Client: Which surface of the target does this nanobody cover? The target is a YtkA-like domain-containing protein from an unclassified Bdellovibrio, possibly just one domain of it.

Target sequence: MRYVLVLLMALSFETAFAKKKGKAPEGCDMYFSQQKFCGVVTWTKKPVVVAAPTAKDAAEFDLKLWDLNQGRQLNKPAVLKADQQLVVSLYMPDMGHGSEPVVLKKDDKVPGLYHVTQVLFSMEGAWEIRGRIQQGTKTIDSAAMPFMFK

Starting nanobody: QVQLVESGGGLVQTGDSLRLSCAASGRTFSNYIMGWFRQAPGKERELVAAIDHKGIFTYYADFAKGRFTISRDNAKNMLYLRMSSLKPEDTAVYYCAAPYRISDITGPEDYDYWGQGTQVTVSS

Predicted complex (target, then binder):
């Protein structure tokens, strides 16, 4: 009885996260399906493979969110509510680990724009750039962009 | 540094169609949101249409909706504006423009790089 309960809890947690990553709409690098936010990634400093990477080798990208509830309109950015925040992280699904935390900064002037720095992929391989929208400590939406670092 | 060069303007009749082109050189074109602006005699420069760097999100001014189509070809570093059902009120110099980075797209102050413009004249 306890064995079956532990197994069901573990499967529910992993299944809930993995199953939420349905097919992204065209042109959305990240798709927050609960909010219907389209995230578009633009590398401002491209990832490079080096033998012994340091902080100076870290990549940087901009993440712009658009609200698809309002169609594909360039002047309709997605704006999080005051009690919500965006969290970005790097993860290797095949290896079961992440990387050092990225730095996320919301742009002061452009709605829906975030600057992501200190993007370091610790090894070559298949990664996910993950986004979560949180309200308090609760994740209310999530998205992932697959990325091959080689 | 990016350089923008418009072409395809000219004299046309009311109801005609015309396609403007903007050739971009310098920085990687596919990193830019792009816009078309116009300036009629005695008027301020106004946004006509804008498009995101992947070509999937667009904006059109009210006068352009249903008549104009913005598009881009990132492989060729080209921006386009197809104008149909042209009216004398569309007579203006048309400019392509790009910001330095992703920015607000609502006015000319949001754009840093400009072409020299191409004249479109629509006769009655």
């Amino acid at each position: 009885m306890r064995y079956v309960l532990v197994l069901l809890m573990a499967l529910s947690f992993e299944t809930a996260f993995a199953k939420k990553k349905g097919k992204a709409p065209e042109g959305c690098d990240m798709y927050f399906s609960q909010q219907k936010f389209c995230g578009v990634v633009t590398w401002t400093k491209k990832p490079v493979v080096v033998a012994a990477p340091t902080a100076k080798d870290a990549a940087e990208f901009d993440l712009k969110l658009w609200d698809l509830n309002q169609g594909r309109q360039l002047n309709k950015p997605a704006v999080l509510k005051a009690d919500q925040q965006l969290v970005v992280s790097l993860y290797m699904p095949d290896m079961g680990h992440g990387s050092e935390p990225v730095v996320l900064k919301k742009d002061d002037k452009v709605p829906g724009l975030y600057h992501v720095t200190q993007v370091l992929f610790s090894m070559e391989g298949a990664w996910e750039i993950r986004g979560r929208i949180q309200q308090g400590t609760k994740t209310i939406d999530s998205a992932a962009m697959p990325f091959m670092f080689k | 540094q990016v350089q923008l060069v418009e072409s395809g303007g000219g004299l046309v009749q009311t109801g005609d169609s015309l396609r403007l082109s903007c050739a971009a050189s310098g920085r990687t074109f596919s990193n830019y949101i792009m816009g078309w602006f116009r300036q009629a005699p005695g008027k301020e420069r106004e946004l006509v249409a804008a498009i995101d760097h992947k070509g999937i999100f667009t904006y059109y001014a009210d006068f352009a909706k249903g008549r104009f189509t913005i598009s881009r070809d990132n492989a060729k570093n080209m921006l386009y504006l197809r104008m149909s059902s042209l009216k004398p009120e569309d007579t203006a110099v048309y400019y392509c423009a790009a910001p330095y980075r992703i920015s607000d797209i609502t006015g000319p102050e949001d754009y840093d790089y400009w072409g020299q413009g191409t004249q479109v004249t629509v006769s009655s």

Consultant: It covers a patch of strands, including target C38, V40, T42 and W66, and the neighboring loops, notably the stretch from G71 to N75. The binder reaches it mainly through CDR2 and CDR3. Numbering is sequential along each chain, with no antibody scheme. All structures and changes in binding here are computed, and none is confirmed by measurement.

Client: Call the best design at any point the parent. What does H53→Y in the binder's CDR2 do?

Consultant: It is predicted to be harmful. Binder H53 hydrogen-bonds to target T42, whereas tyrosine loses that bond and only grazes target V40 and T42. Binder I102 gains a contact with target D62, but that does not compensate. The larger ring may fit poorly against this strand, so the parent keeps histidine.

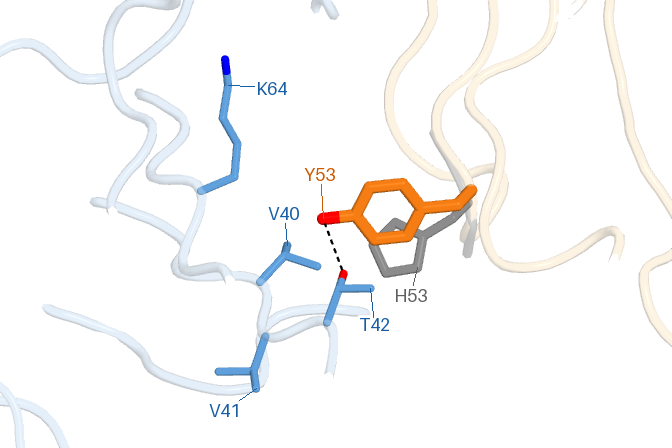
H53→Y is shown near target V40, T42 and K64, with the old side chain gray, the new one orange and target residues blue. These views use one predicted model apiece and draw its polar contacts as dashes; the discussion ignores those that don't recur across predictions.

Client: What about F57→I, also in CDR2?

Consultant: That is predicted to be very harmful. Binder F57 rests against target C38, W66, L68, R72 and L74, a largely hydrophobic site where strand meets loop. With isoleucine, the binder cannot be placed reliably. Isoleucine is hydrophobic too, but its short, branched shape probably cannot replace a broad, flat ring. F57 stays.

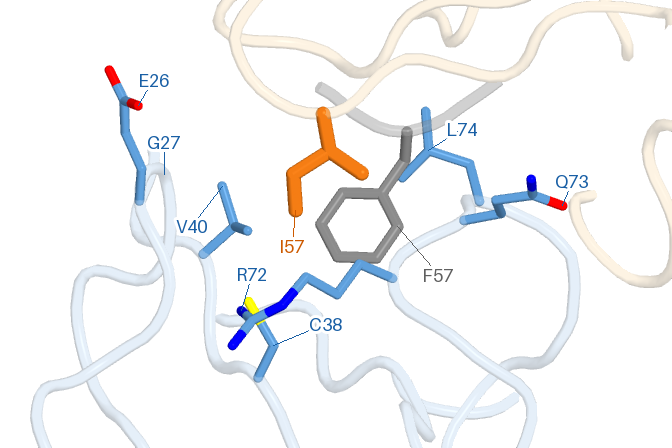
F57→I is shown with target C38, V40, R72 and L74.

Client: And the next residue along, T58→F?

Consultant: This substitution is predicted to be helpful. The backbone of binder T58 hydrogen-bonds to the backbone of target R72 and L74, and phenylalanine keeps the same pairing. The contacts therefore do not explain the gain, since backbone bonds need no particular side chain. The variant with F58 becomes the parent.

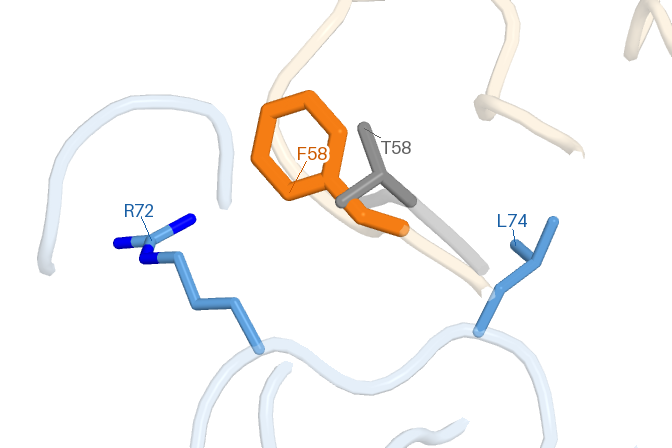
T58→F is shown beside target R72 and L74.

Client: How does D104→L in CDR3 fare?

Consultant: It is predicted to be harmless, with no real gain either. Binder D104 only brushes target V110 and P111, and leucine brushes those and K109 as well. Trading a charge for a hydrophobic group seems to matter little so far out on the rim. The parent is unchanged.

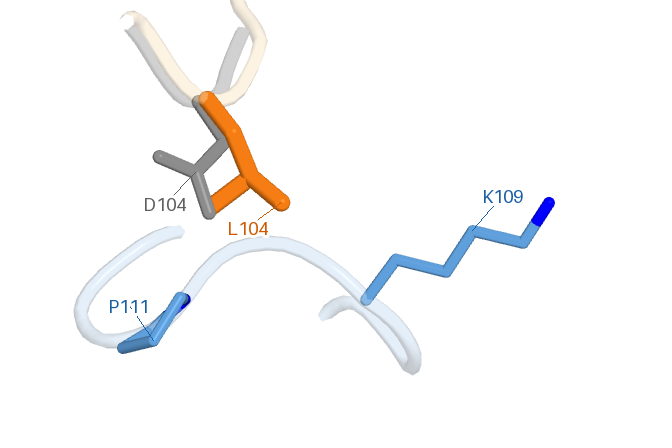
D104→L is shown near target K109 and P111.

Client: Back in CDR2, what comes of I56→E?

Consultant: The change is predicted to be harmless, leaving things about level. Binder I56 lies against target G27. Glutamate touches target E26 and G27 and forms a salt bridge with target R72, but it also brings its negative charge close to that of E26. Attraction and repulsion may cancel. Elsewhere, binder I33 settles against target L74 and binder H53 against target V40, without a net benefit. The substitution is not carried forward.

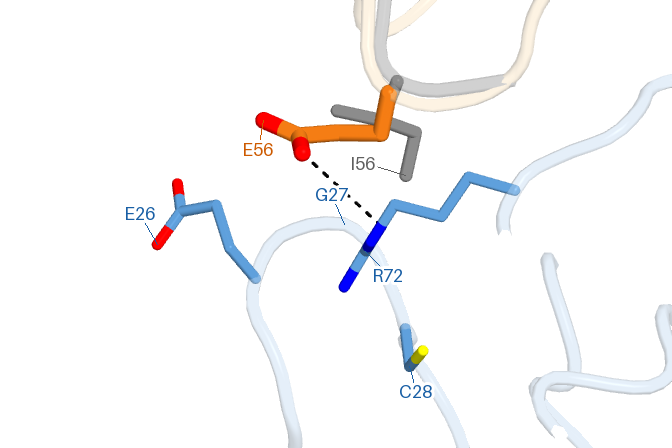
I56→E is shown among target E26, G27, C28 and R72.

Client: Suppose the variant is I56→V + D104→N.

Consultant: Together they are predicted to be helpful. Binder V56 lies against target E26 and R72, where isoleucine lay against G27, and binder H53 gains contact with target V40. Binder N104 only skims target K109, V110 and P111. A small, uncharged side chain may sit comfortably between the opposite charges of E26 and R72, but neither substitution appears alone, so the credit cannot be assigned. Both enter the parent.

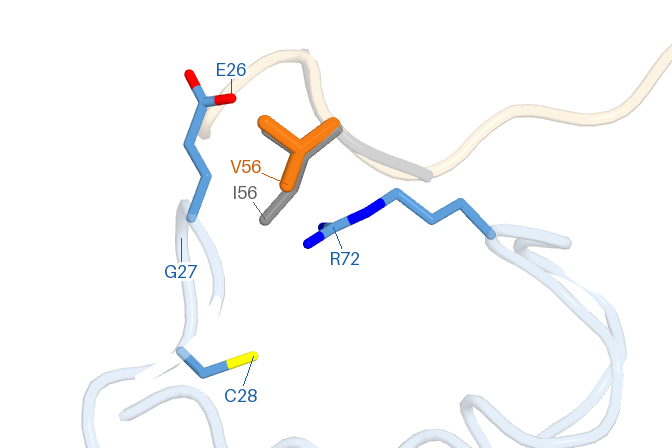
I56→V is shown with target E26, G27, C28 and R72.

Client: What does I33→H do in CDR1?

Consultant: It is predicted to be harmless and brings no improvement. Binder I33 makes only glancing contact with target L74, and histidine has no lasting contact with the target. Such a light touch probably contributes little. The parent retains isoleucine.

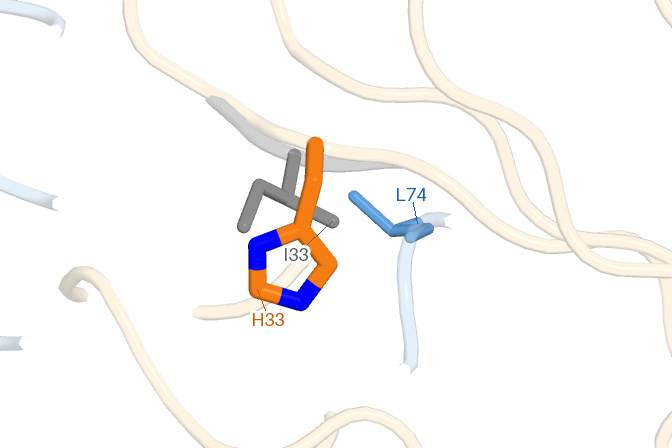
I33→H is shown near target L74.

Client: And F57→L?

Consultant: Leucine is predicted to be very harmful. It still reaches target W66, R72 and L74, but loses the contacts that phenylalanine makes with target C38 and L68. Binder V56 picks up target G27, which does not make up for it. The likely lesson is that this site needs filling across its whole width, so F57 remains.

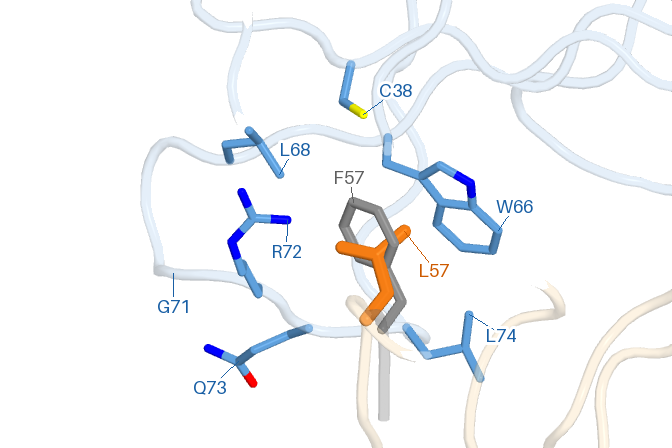
F57→L is shown with target C38, W66, L68, R72 and L74.

Client: What happens with F57→L + F58→L?

Consultant: The pair is predicted to be severely harmful. In the parent, binder F57 fills the site by target W66 while F58 pairs with the backbone of target R72 and L74. This variant has no dependable binding position, so its contacts cannot be read. F57→L is already very damaging alone, which leaves the share of F58→L unknown. Neither is kept.

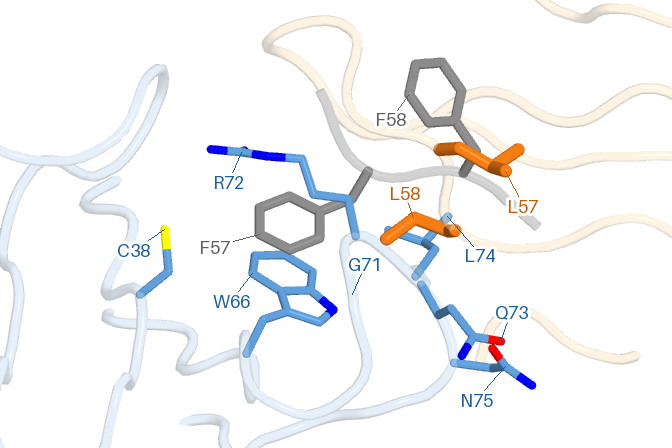
F57→L + F58→L is shown laid onto the parent's pose, near target W66, R72, L74 and N75.

Client: How about F57→N?

Consultant: Asparagine there is predicted to be very harmful. The ring's contacts with target C38, W66, L68, R72 and L74 give way to a complex too uncertain to interpret. A small polar amide presumably covers little of this hydrophobic surface and pays a price for leaving water. The parent stands.

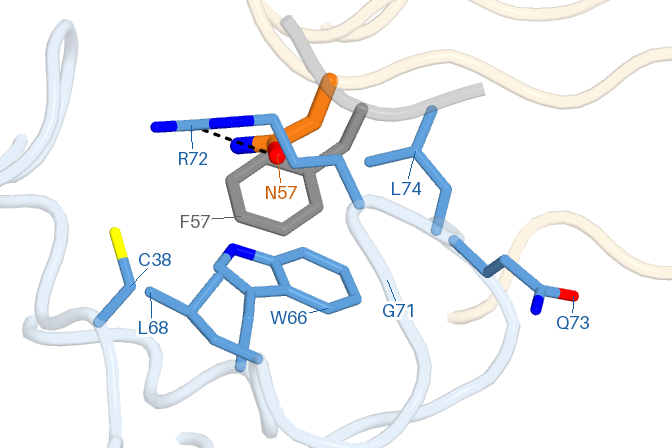
F57→N is shown among target C38, W66, L68, R72 and L74.

Client: What is the outcome for I33→S + F57→G?

Consultant: That combination is predicted to be highly harmful. Binder I33 had only a faint contact with target L74, while F57 spanned the site from target C38 to L74, and the variant finds no convincing placement. Glycine removes the side chain altogether and makes the backbone more flexible. The other results at 57 make it the likelier cause, though this variant does not separate the two. Both are dropped.

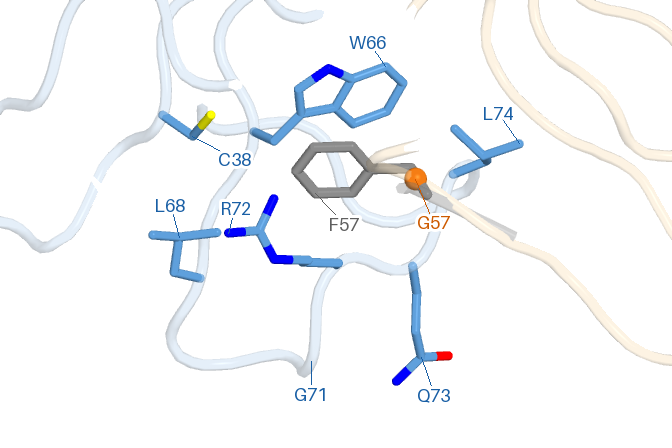
F57→G is shown with target C38, W66, L68, R72 and L74.

Client: And H53→S?

Consultant: Serine is predicted to be helpful. In the parent, binder H53 leans on target V40 and hydrogen-bonds to target T42, while serine merely grazes V40. Losing contacts does not itself explain a gain. Since the larger tyrosine did worse, albeit in an earlier parent, one reading is that space is tight here and a small residue lets the loop settle. The bond to T42 appears dispensable. S53 joins the parent.

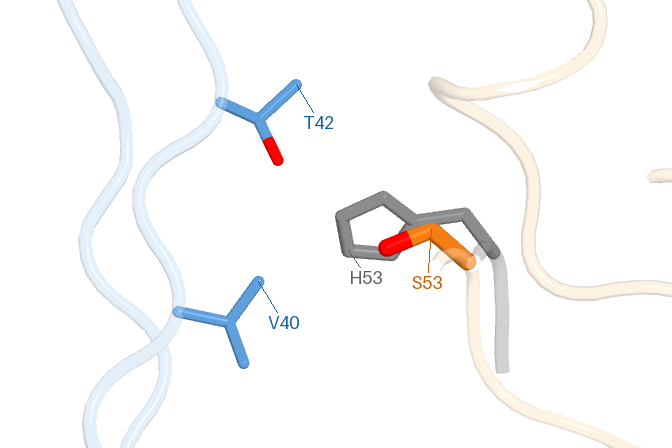
H53→S is shown beside target V40 and T42.

Client: What of F57→N + S103→G?

Consultant: This variant is predicted to be very harmful. Binder S103, in CDR3, had only a marginal contact with target V110, while F57 occupied the site by target W66. With both replaced, no trustworthy arrangement emerges. F57→N alone did the same in the previous parent, so this says little about glycine at 103. The parent keeps both residues.

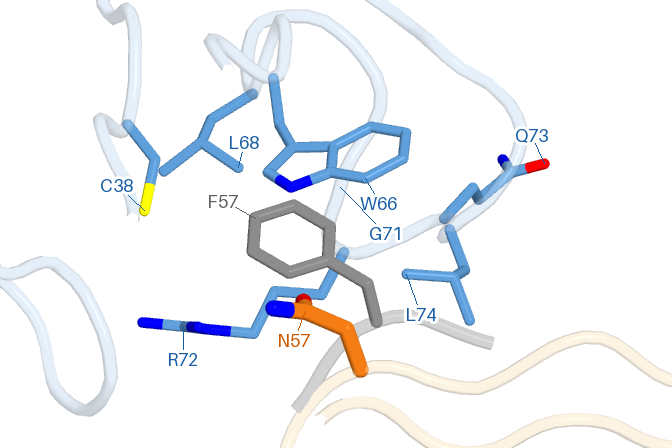
F57→N is shown near target C38, W66, L68, R72 and L74.

Client: Does N31→T in CDR1 change anything?

Consultant: It is predicted to be harmless, with about the same result as the parent. Asparagine and threonine both rest against target T42, and binder I102 gains a contact with target K64 to no clear effect. Either small polar side chain seems to serve. N31 stays.

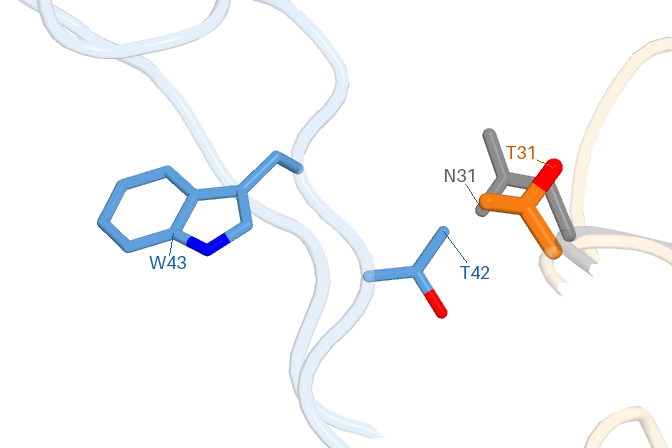
N31→T is shown with target T42 and W43.

Client: What about I51→E + F58→L, both in CDR2?

Consultant: Those are predicted to be strongly harmful. Binder I51 only just reached target L74, and F58 made the backbone bonds to target R72 and L74. The variant cannot be positioned with any certainty. Position 51 usually points into a nanobody's core, so a charge there might unsettle CDR2, but losing the ring at 58 could also matter. Neither is isolated, and neither is kept.

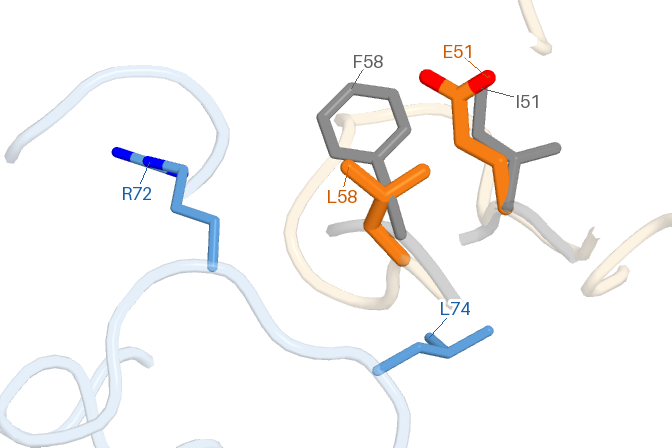
I51→E + F58→L is shown laid onto the parent's pose, near target R72 and L74.

Client: And F57→L, now that the parent has S53?

Consultant: Again it is predicted to be very harmful. Leucine holds on to target W66, R72 and L74 and falls short of C38 and L68, just as before. Serine at 53 apparently does not lessen the need for the ring, and F57 stays.

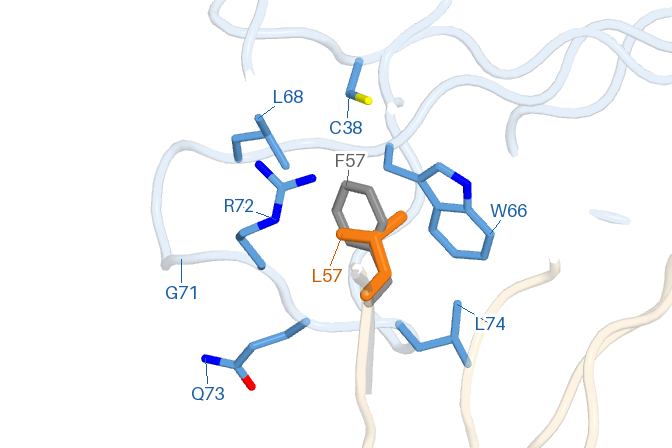
F57→L is shown among target C38, W66, L68, R72 and L74.

Client: Which design comes out best overall?

Consultant: The one carrying H53→S + I56→V + T58→F + D104→N. It is predicted to bind far better than the start, and its modelled interface is confident.

Final nanobody: QVQLVESGGGLVQTGDSLRLSCAASGRTFSNYIMGWFRQAPGKERELVAAIDSKGVFFYYADFAKGRFTISRDNAKNMLYLRMSSLKPEDTAVYYCAAPYRISNITGPEDYDYWGQGTQVTVSS

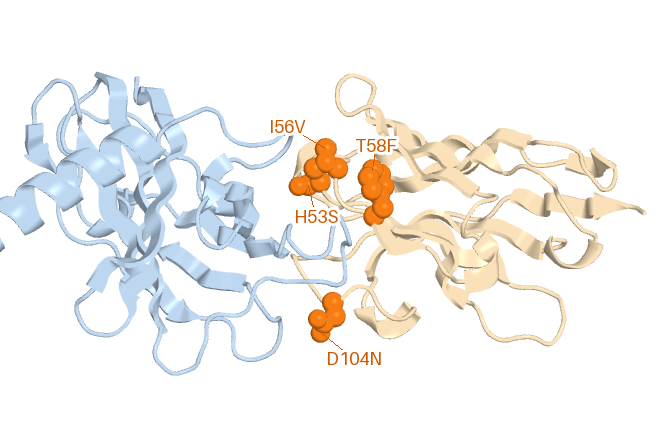
The whole final complex is shown with the target pale blue, the binder pale orange and the side chains that differ from the start as orange spheres.

Client: So what does this target want from a binder?

Consultant: Above all, the predictions favor phenylalanine at binder 57, filling the site formed by target C38, W66, L68, R72 and L74. Beside it, they favor backbone pairing from binder 58 to target R72 and L74, with phenylalanine preferred to threonine. Small serine suits 53, and valine at 56 is favored in combination with asparagine at 104.

The modelled interface also uses binder K54 in a salt bridge with target D29, Y59 against target N75, I102 against target L113, and I105 against target L74 and N75. These are never varied, so their ideal side chains are unknown. Binder 31, 33 and 104 tolerate the single substitutions tried, and glutamate at 56 gains nothing.

The predictions argue against tyrosine at 53, against glutamate at 51 together with leucine at 58, and most consistently against a smaller aliphatic or polar side chain at 57.